Target, a bacterial YbaK/aminoacyl-tRNA synthetase-associated domain-containing protein: MSAKMDEQALLALLRELAIDSQRVEHPAIASIEEYYAQGIELPDQGIKNLFLRNRKGTRHYLVLLDERKEADLPGIAEQIGESRLSFASVERLREYLGVELGCVTPFALVNDPQHRVEVLLDDAIRQDQLLGFHPLVNTATECIRYADLLAFLAHTGHEPRLIRA

Starting design, an 81-residue minibinder: MTKEELKRALAAELAKHQGQGGPMPKNAEELRAFADKALGEGAYDRLAEIVPDFEKVATKLNSDQAQLLVHAQYIILEALQ

Computed backbone of the complex, before any changes:
Amino acid sequence: MSAKMDEQALLALLRELAIDSQRVEHPAIASIEEYYAQGIELPDQGIKNLFLRNRKGTRHYLVLLDERKEADLPGIAEQIGESRLSFASVERLREYLGVELGCVTPFALVNDPQHRVEVLLDDAIRQDQLLGFHPLVNTATECIRYADLLAFLAHTGHEPRLIRA
Amino acid sequence: MTKEELKRALAAELAKHQGQGGPMPKNAEELRAFADKALGEGAYDRLAEIVPDFEKVATKLNSDQAQLLVHAQYIILEALQ
Repeated sequence: MSAKMDEQALLALLRELAIDSQRVEHPAIASIEEYYAQGIELPDQGIKNLFLRNRKGTRHYLVLLDERKEADLPGIAEQIGESRLSFASVERLREYLGVELGCVTPFALVNDPQHRVEVLLDDAIRQDQLLGFHPLVNTATECIRYADLLAFLAHTGHEPRLIRA
Repeated sequence: MTKEELKRALAAELAKHQGQGGPMPKNAEELRAFADKALGEGAYDRLAEIVPDFEKVATKLNSDQAQLLVHAQYIILEALQ
């Protein structure tokens, strides 16, 4: 939806919430392995953002877990009472979160005032390291504290459910 | 190229294309043209034979590559109806 929040409005919101982010600019994340191979260090614990749906497509989830983990979709489904989880379509991504492919981020939850998306947060994420998320564009990463992520989700009304991903 | 390698290669080539500002394929015709050019003639047909396995590979990829592979999955599944 073209009227959804853009990067500049998001960055202003982060300042309003007193979220002190560290910004890293980089090429589009299309080849992050190549990016790391060039010796560029990032200040954050890399976070995988999975936009999923239940079997019928009636409920949608944003799952946050360590980038290095392979997500256990069947195990997550069992924990939340779903028979199966699958990746949601790009059409749902644009509709509910207002972002393009490659830009999935909890910051996009500002575009979900109807709370169509439920947040699942992996309980193994280390709370003493920064977490990096796209600021609605895929050429930058905003690195924030774990407490800042929780404060942001509280602002958007997306209270996260702790899971084991 | 193994089936796993083919799926990872598609995700990587789509990611590279997006990083260069290229438009993402939006239908089977465009995806076929992209895949066959990037991965060799017949690549789309090989991918279509193994599309049920894309989601498993996607869970092993970074978020951006996973999204791109899943997008290709949806395109292929739509065309196979």

The site on the target took in strand residues Lys48, Asn49, Arg53 and Leu85 to Phe87, helical residues Leu73, Val90 and Leu93, and loops around Ile29, Glu70 and Leu101. The binder faced it mainly with helices 3 and 4. All structures and binding effects here were computed, and none was tested experimentally. Each candidate was compared with the parent, the best design up to that point.

The first candidate changed tyrosine 74 to asparagine, in helix 4; predicted binding was greatly diminished. The tyrosine had hydrogen-bonded to target Arg53 and the backbone of Phe87 while resting against Ala88 and Ser89. Asparagine held none of these contacts, probably because it is too short and lacks the ring's broad surface.

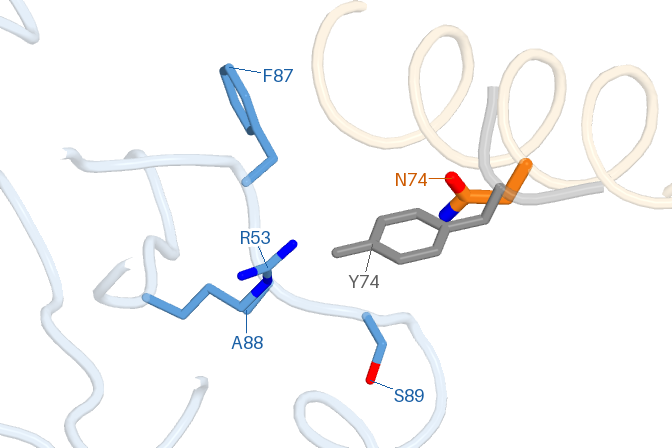
Tyrosine 74 to asparagine near target Arg53, Phe87, Ala88 and Ser89, with the old side chain gray, the new one orange and target residues blue. These views use one predicted model apiece and draw its polar contacts as dashes; the text counts only contacts that most of the models share.

Mutating histidine 71 to methionine, also in helix 4, made modelled binding much weaker. Methionine kept the histidine's contact with target Leu101 and added Val90, while binder Asp64 slipped off target Ile29. These changes did not readily explain so large a drop.

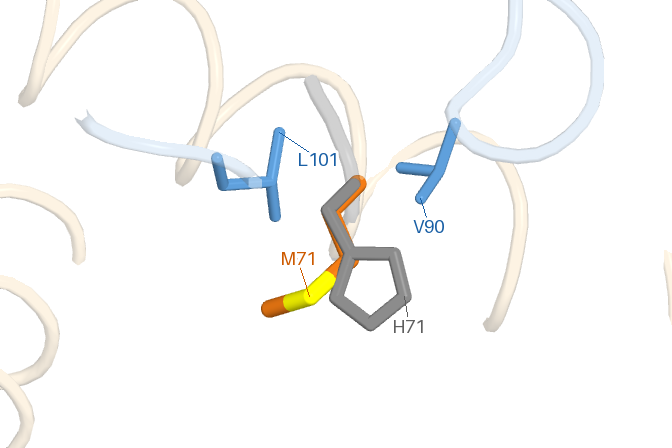
Histidine 71 to methionine beside target Val90 and Leu101.

Alanine 15 to serine with lysine 16 to isoleucine, in helix 1, seemed to hurt predicted binding. Neither original residue had a lasting hold on the target, and of the replacements only the serine grazed it, at Ala30 and Ser31. Binder Asp64 again left target Ile29. Both mutations introduce residues less suited to a helix, which may have mattered.

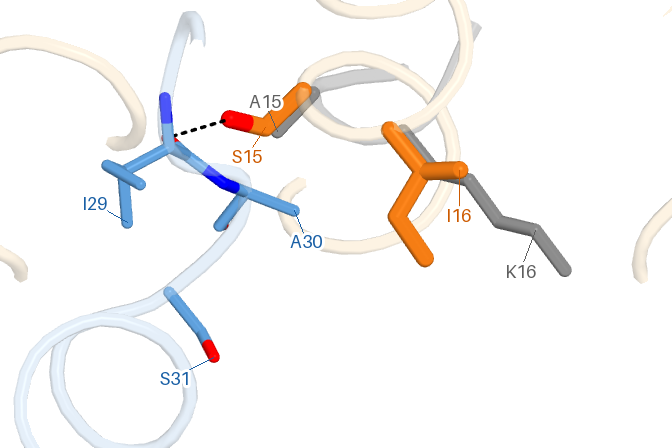
Alanine 15 to serine and lysine 16 to isoleucine, with target Ile29, Ala30 and Ser31.

The methionine 24 to alanine candidate was predicted to bind about as well as the parent. Either side chain at this loop position only brushed target Leu101. Binder Asp64 lost its hydrogen bond to target His134, suggesting that this bond was dispensable.

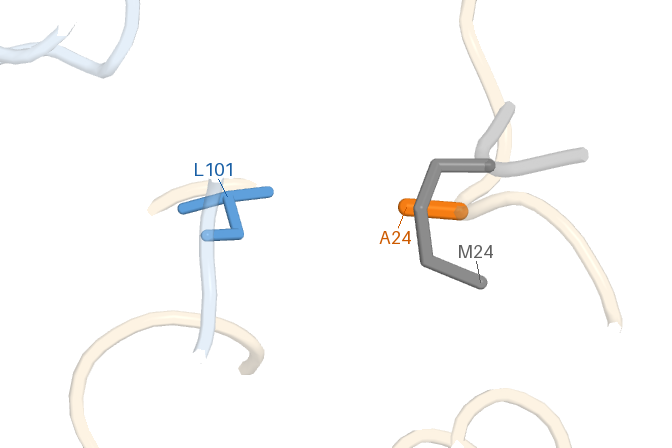
Methionine 24 to alanine near target Leu101.

Next came asparagine 62 to glycine, in the loop between helices 3 and 4; computed binding was enhanced. The asparagine had only skimmed target Ile32, Glu33 and Glu67, and glycine made no persistent contact. Glycine tolerates backbone angles that other residues resist, so it may have eased the turn. This candidate became the parent.

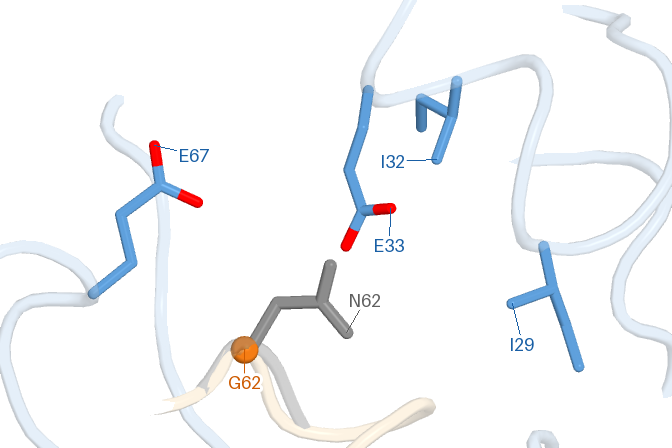
Asparagine 62 to glycine, with target Ile29, Ile32, Glu33 and Glu67.

Changing alanine 58 to phenylalanine in helix 3 and leucine 61 to aspartate in the following loop made predicted binding far weaker. The alanine had sat against target Phe87, and the leucine's backbone had hydrogen-bonded to target Lys48. The candidate could not be placed reliably on the target. Crowding by the new ring or a charge replacing the leucine could each have been responsible.

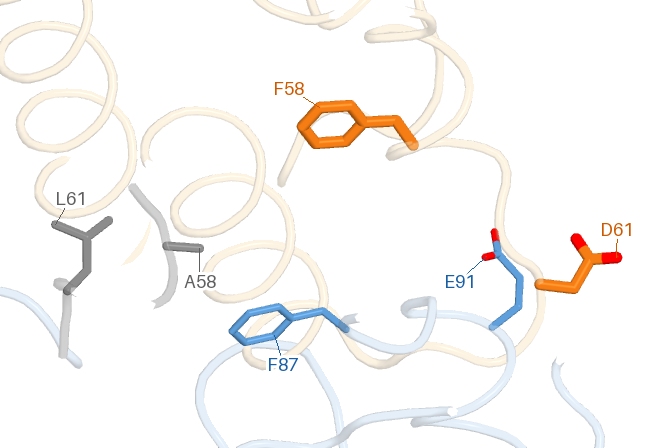
Alanine 58 to phenylalanine and leucine 61 to aspartate, overlaid on the parent's pose, with target Phe87 and Glu91.

Methionine 24 to glutamine with aspartate 64 to serine appeared to hurt modelled binding severely. Again, no dependable binding position emerged. The aspartate, early in helix 4, had lain against target Ile29 and Gly102. Since position 24 had tolerated alanine, the serine was the likelier cause, though it was never tried alone.

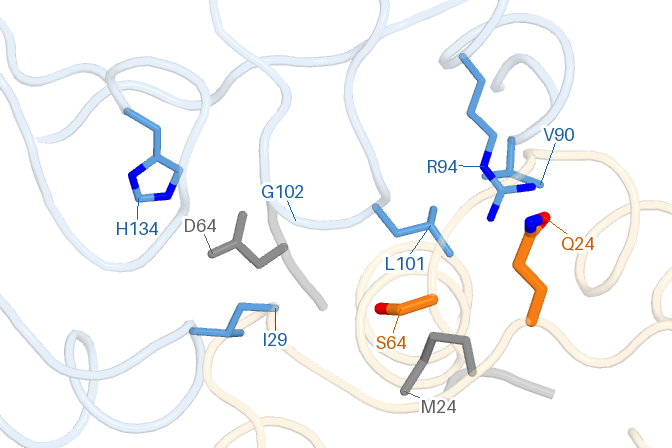
Aspartate 64 to serine and methionine 24 to glutamine, overlaid on the parent's pose, with target Ile29, Leu101, Gly102 and His134.

The candidate carrying glutamine 18 to phenylalanine and glycine 19 to alanine, in helix 1, was predicted to be the stronger binder. The glutamine had touched target Ile29 and hydrogen-bonded to the backbone of Leu101; phenylalanine lay against Gly102 instead. Alanine firmed up the glycine's faint contact with target Ala28. Binder Ala15 and Gln65 both reached target Ala30, while binder Asp64 let go of Ile29 and Gly102. Added nonpolar contact and a steadier helix may both have helped, and the pair was carried forward.

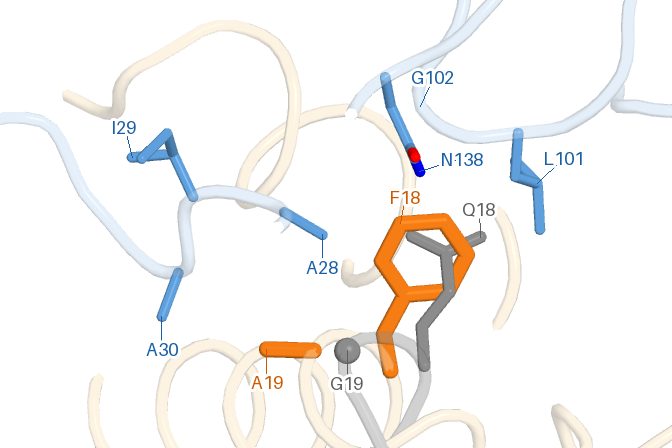
Glutamine 18 to phenylalanine and glycine 19 to alanine, with target Ala28, Ile29, Ala30, Leu101 and Gly102.

Another candidate combined alanine 11 to leucine with glycine 62 to asparagine; predicted binding was preserved. Position 11, in helix 1, stayed clear of the target. The restored asparagine hydrogen-bonded to the backbone of target Ala30 and touched Glu67, but binder Ala15 and Gln65 lost Ala30. The gains and losses may have cancelled, so glycine's earlier advantage perhaps depended on context. The parent stayed.

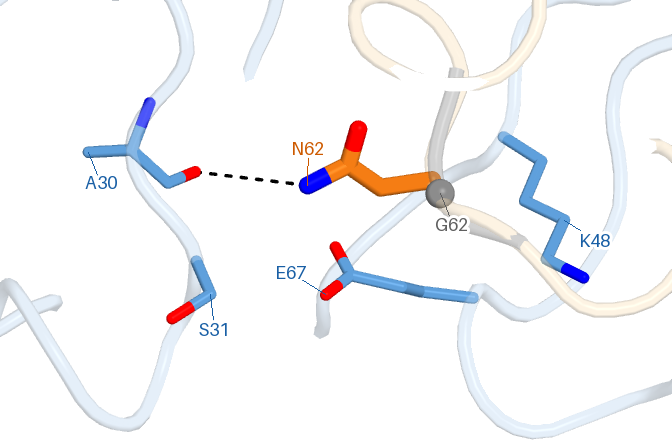
Glycine 62 to asparagine, with target Ala30, Ser31, Lys48 and Glu67.

Pairing glycine 62 to asparagine with glutamine 73 to methionine made computed binding weaker. This time the asparagine merely grazed target Ala30 and Ser31, and position 73, in helix 4, had no stable contact before or after. Binder Ala15 lost target Ala30, and binder Glu55 exchanged contact with target Leu73 for a hydrogen bond to Ser86. Neither mutation could be singled out.

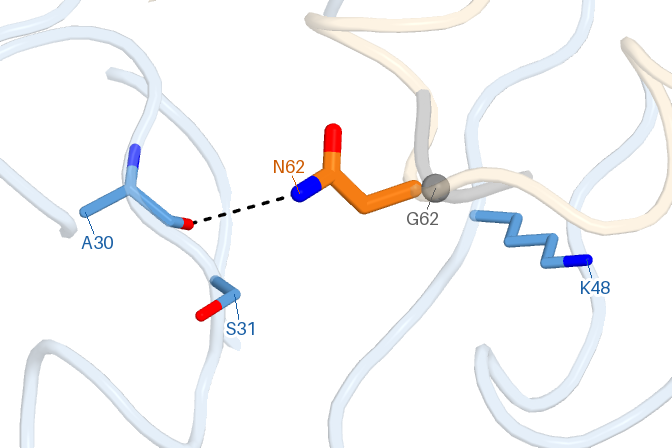
Glycine 62 to asparagine, with target Ala30, Ser31 and Lys48.

Lysine 7 to isoleucine in helix 1, together with alanine 38 to threonine in helix 2, seemed to help predicted binding. Neither position engaged the target before or after. However, binder Glu55 gained a hydrogen bond to target Ser86, and binder Lys56 formed a salt bridge with target Glu70. Any benefit was presumably indirect, perhaps through the seating of helix 3. Both mutations joined the parent.

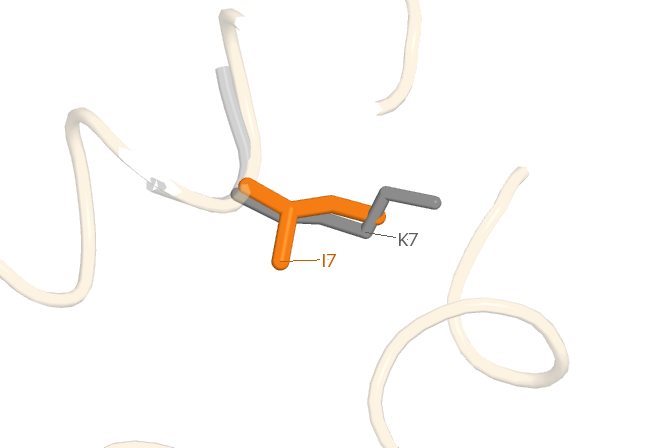
Lysine 7 to isoleucine, with no target residue near enough to draw.

With aspartate 36 to glutamate and threonine 59 to valine, the next candidate was predicted to bind neither more strongly nor more weakly. Position 36, in helix 2, remained off the interface. In helix 3, valine kept the threonine's backbone hydrogen bond to target Lys48 and its contacts with Leu73 and Phe87, but traded Ala71 for Glu70. The new interactions of binder Glu55 and Lys56 disappeared. Valine's similar shape may have been enough, and the parent was retained.

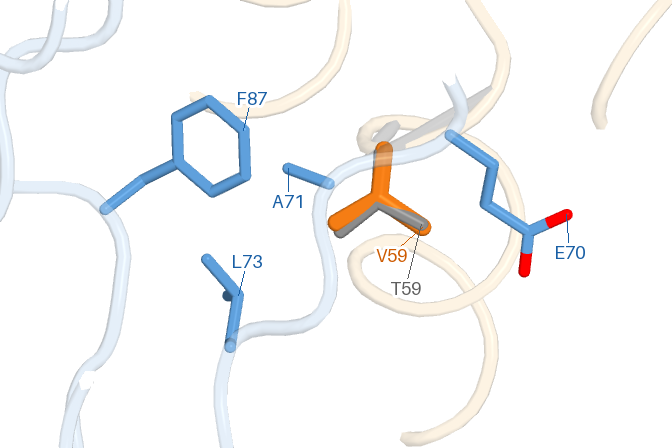
Threonine 59 to valine, with target Glu70, Ala71, Leu73 and Phe87.

Leucine 61 to proline was combined with serine 63 to glutamate; modelled binding was sharply diminished. The leucine's backbone had bonded to target Lys48, and the serine, at the start of helix 4, to target Asn49 and Glu67. Both positions lost contact and the binder settled in a different pose. Proline may have distorted the loop, or glutamate may have been too large and too negative beside Glu67.

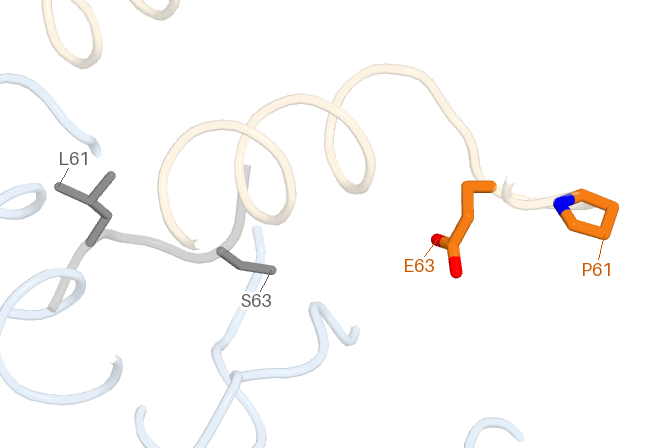
Serine 63 to glutamate and leucine 61 to proline, with the parent overlaid on the new pose and no target residue near enough to draw.

Mutating glutamate 55 to aspartate in helix 3 and glutamine 67 to methionine in helix 4 left predicted binding essentially no different. The shorter aspartate still touched target Ser86 and Phe87 but lost the hydrogen bonds to them, the Leu73 contact and a salt bridge to Arg84. Methionine gave up the glutamine's backbone partner, target Gly102, and its Val104 contact. It met target Val90 instead, as did binder His71, and this nonpolar contact may have compensated. Neither mutation was kept.

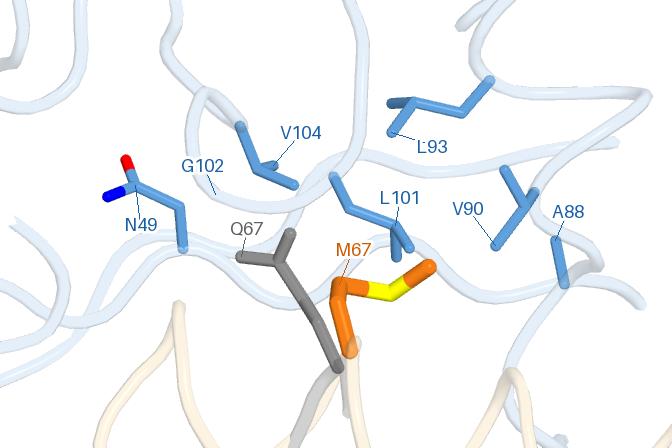
Glutamine 67 to methionine, with target Val90, Leu101, Gly102 and Val104.

Alanine 19 to glycine with leucine 68 to threonine seemed to hurt computed binding. Position 19 only brushed the target near Ala28 either way. In helix 4, the leucine had rested on target Leu101, which the smaller, more polar threonine failed to hold, although binder Phe18 moved onto it. That loss was a plausible cause, but both mutations could also have loosened their helices.

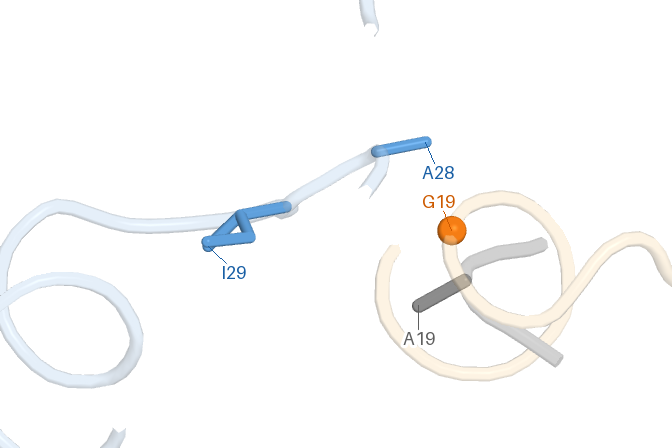
Alanine 19 to glycine near target Ala28 and Ile29.

The threonine 59 to glutamine candidate was predicted to be the weaker binder. Glutamine kept the backbone hydrogen bond to target Lys48 and the Leu73 contact but lost Ala71 and Phe87, and the salt bridge from binder Lys56 broke. The valine candidate had also lost Ala71 and that bridge, so the difference probably lay in a compact, branched side chain fitting against Phe87.

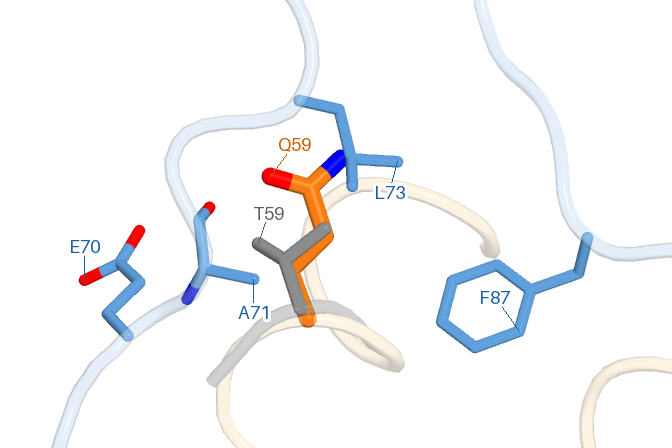
Threonine 59 to glutamine, with target Glu70, Ala71, Leu73 and Phe87.

The best design overall carried lysine 7 to isoleucine, glutamine 18 to phenylalanine, glycine 19 to alanine, alanine 38 to threonine and asparagine 62 to glycine. It was predicted to bind far better than the start, with a confidently modelled interface, although none of those positions was among its main contacts.

Final design: MTKEELIRALAAELAKHFAQGGPMPKNAEELRAFADKTLGEGAYDRLAEIVPDFEKVATKLGSDQAQLLVHAQYIILEALQ

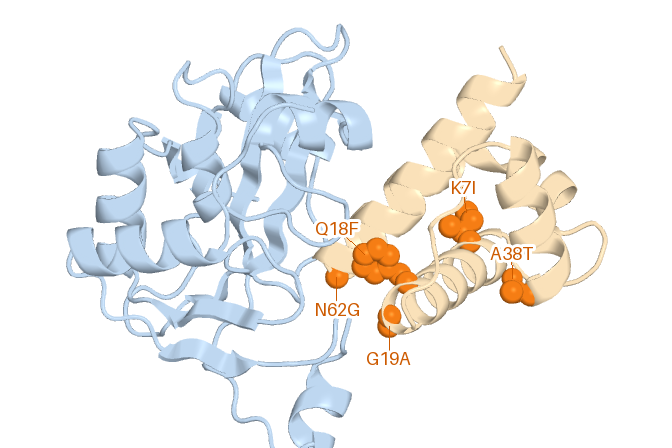
The final complex, with the target pale blue, the binder pale orange and side chains that differ from the start as orange spheres.

The predictions favored a binder that surrounded target Phe87 with Glu55, a small Ala58, a compact branched residue at 59, Ala66 and Val70. They favored a long, hydrogen-bonding aromatic at binder position 74 to reach target Arg53, and Leu68 and His71 against target Leu101. Binder Leu61 and a small polar Ser63 supplied hydrogen bonds to target Lys48, Asn49 and Glu67, with Asp64 beside target Gly102 and glycine preferred in the turn at 62. Binder positions 55 and 67 tolerated a joint exchange of polar contacts for nonpolar ones.

The single mutations to avoid, by these predictions, were asparagine at 74, methionine at 71 and glutamine at 59. Bulk at 58, charge or proline at 61, glutamate at 63, serine at 64 and threonine at 68 were also suspect, though each was tried only in a pair. Overall, the models favored keeping the contact face of helices 3 and 4 intact and refining the residues around it.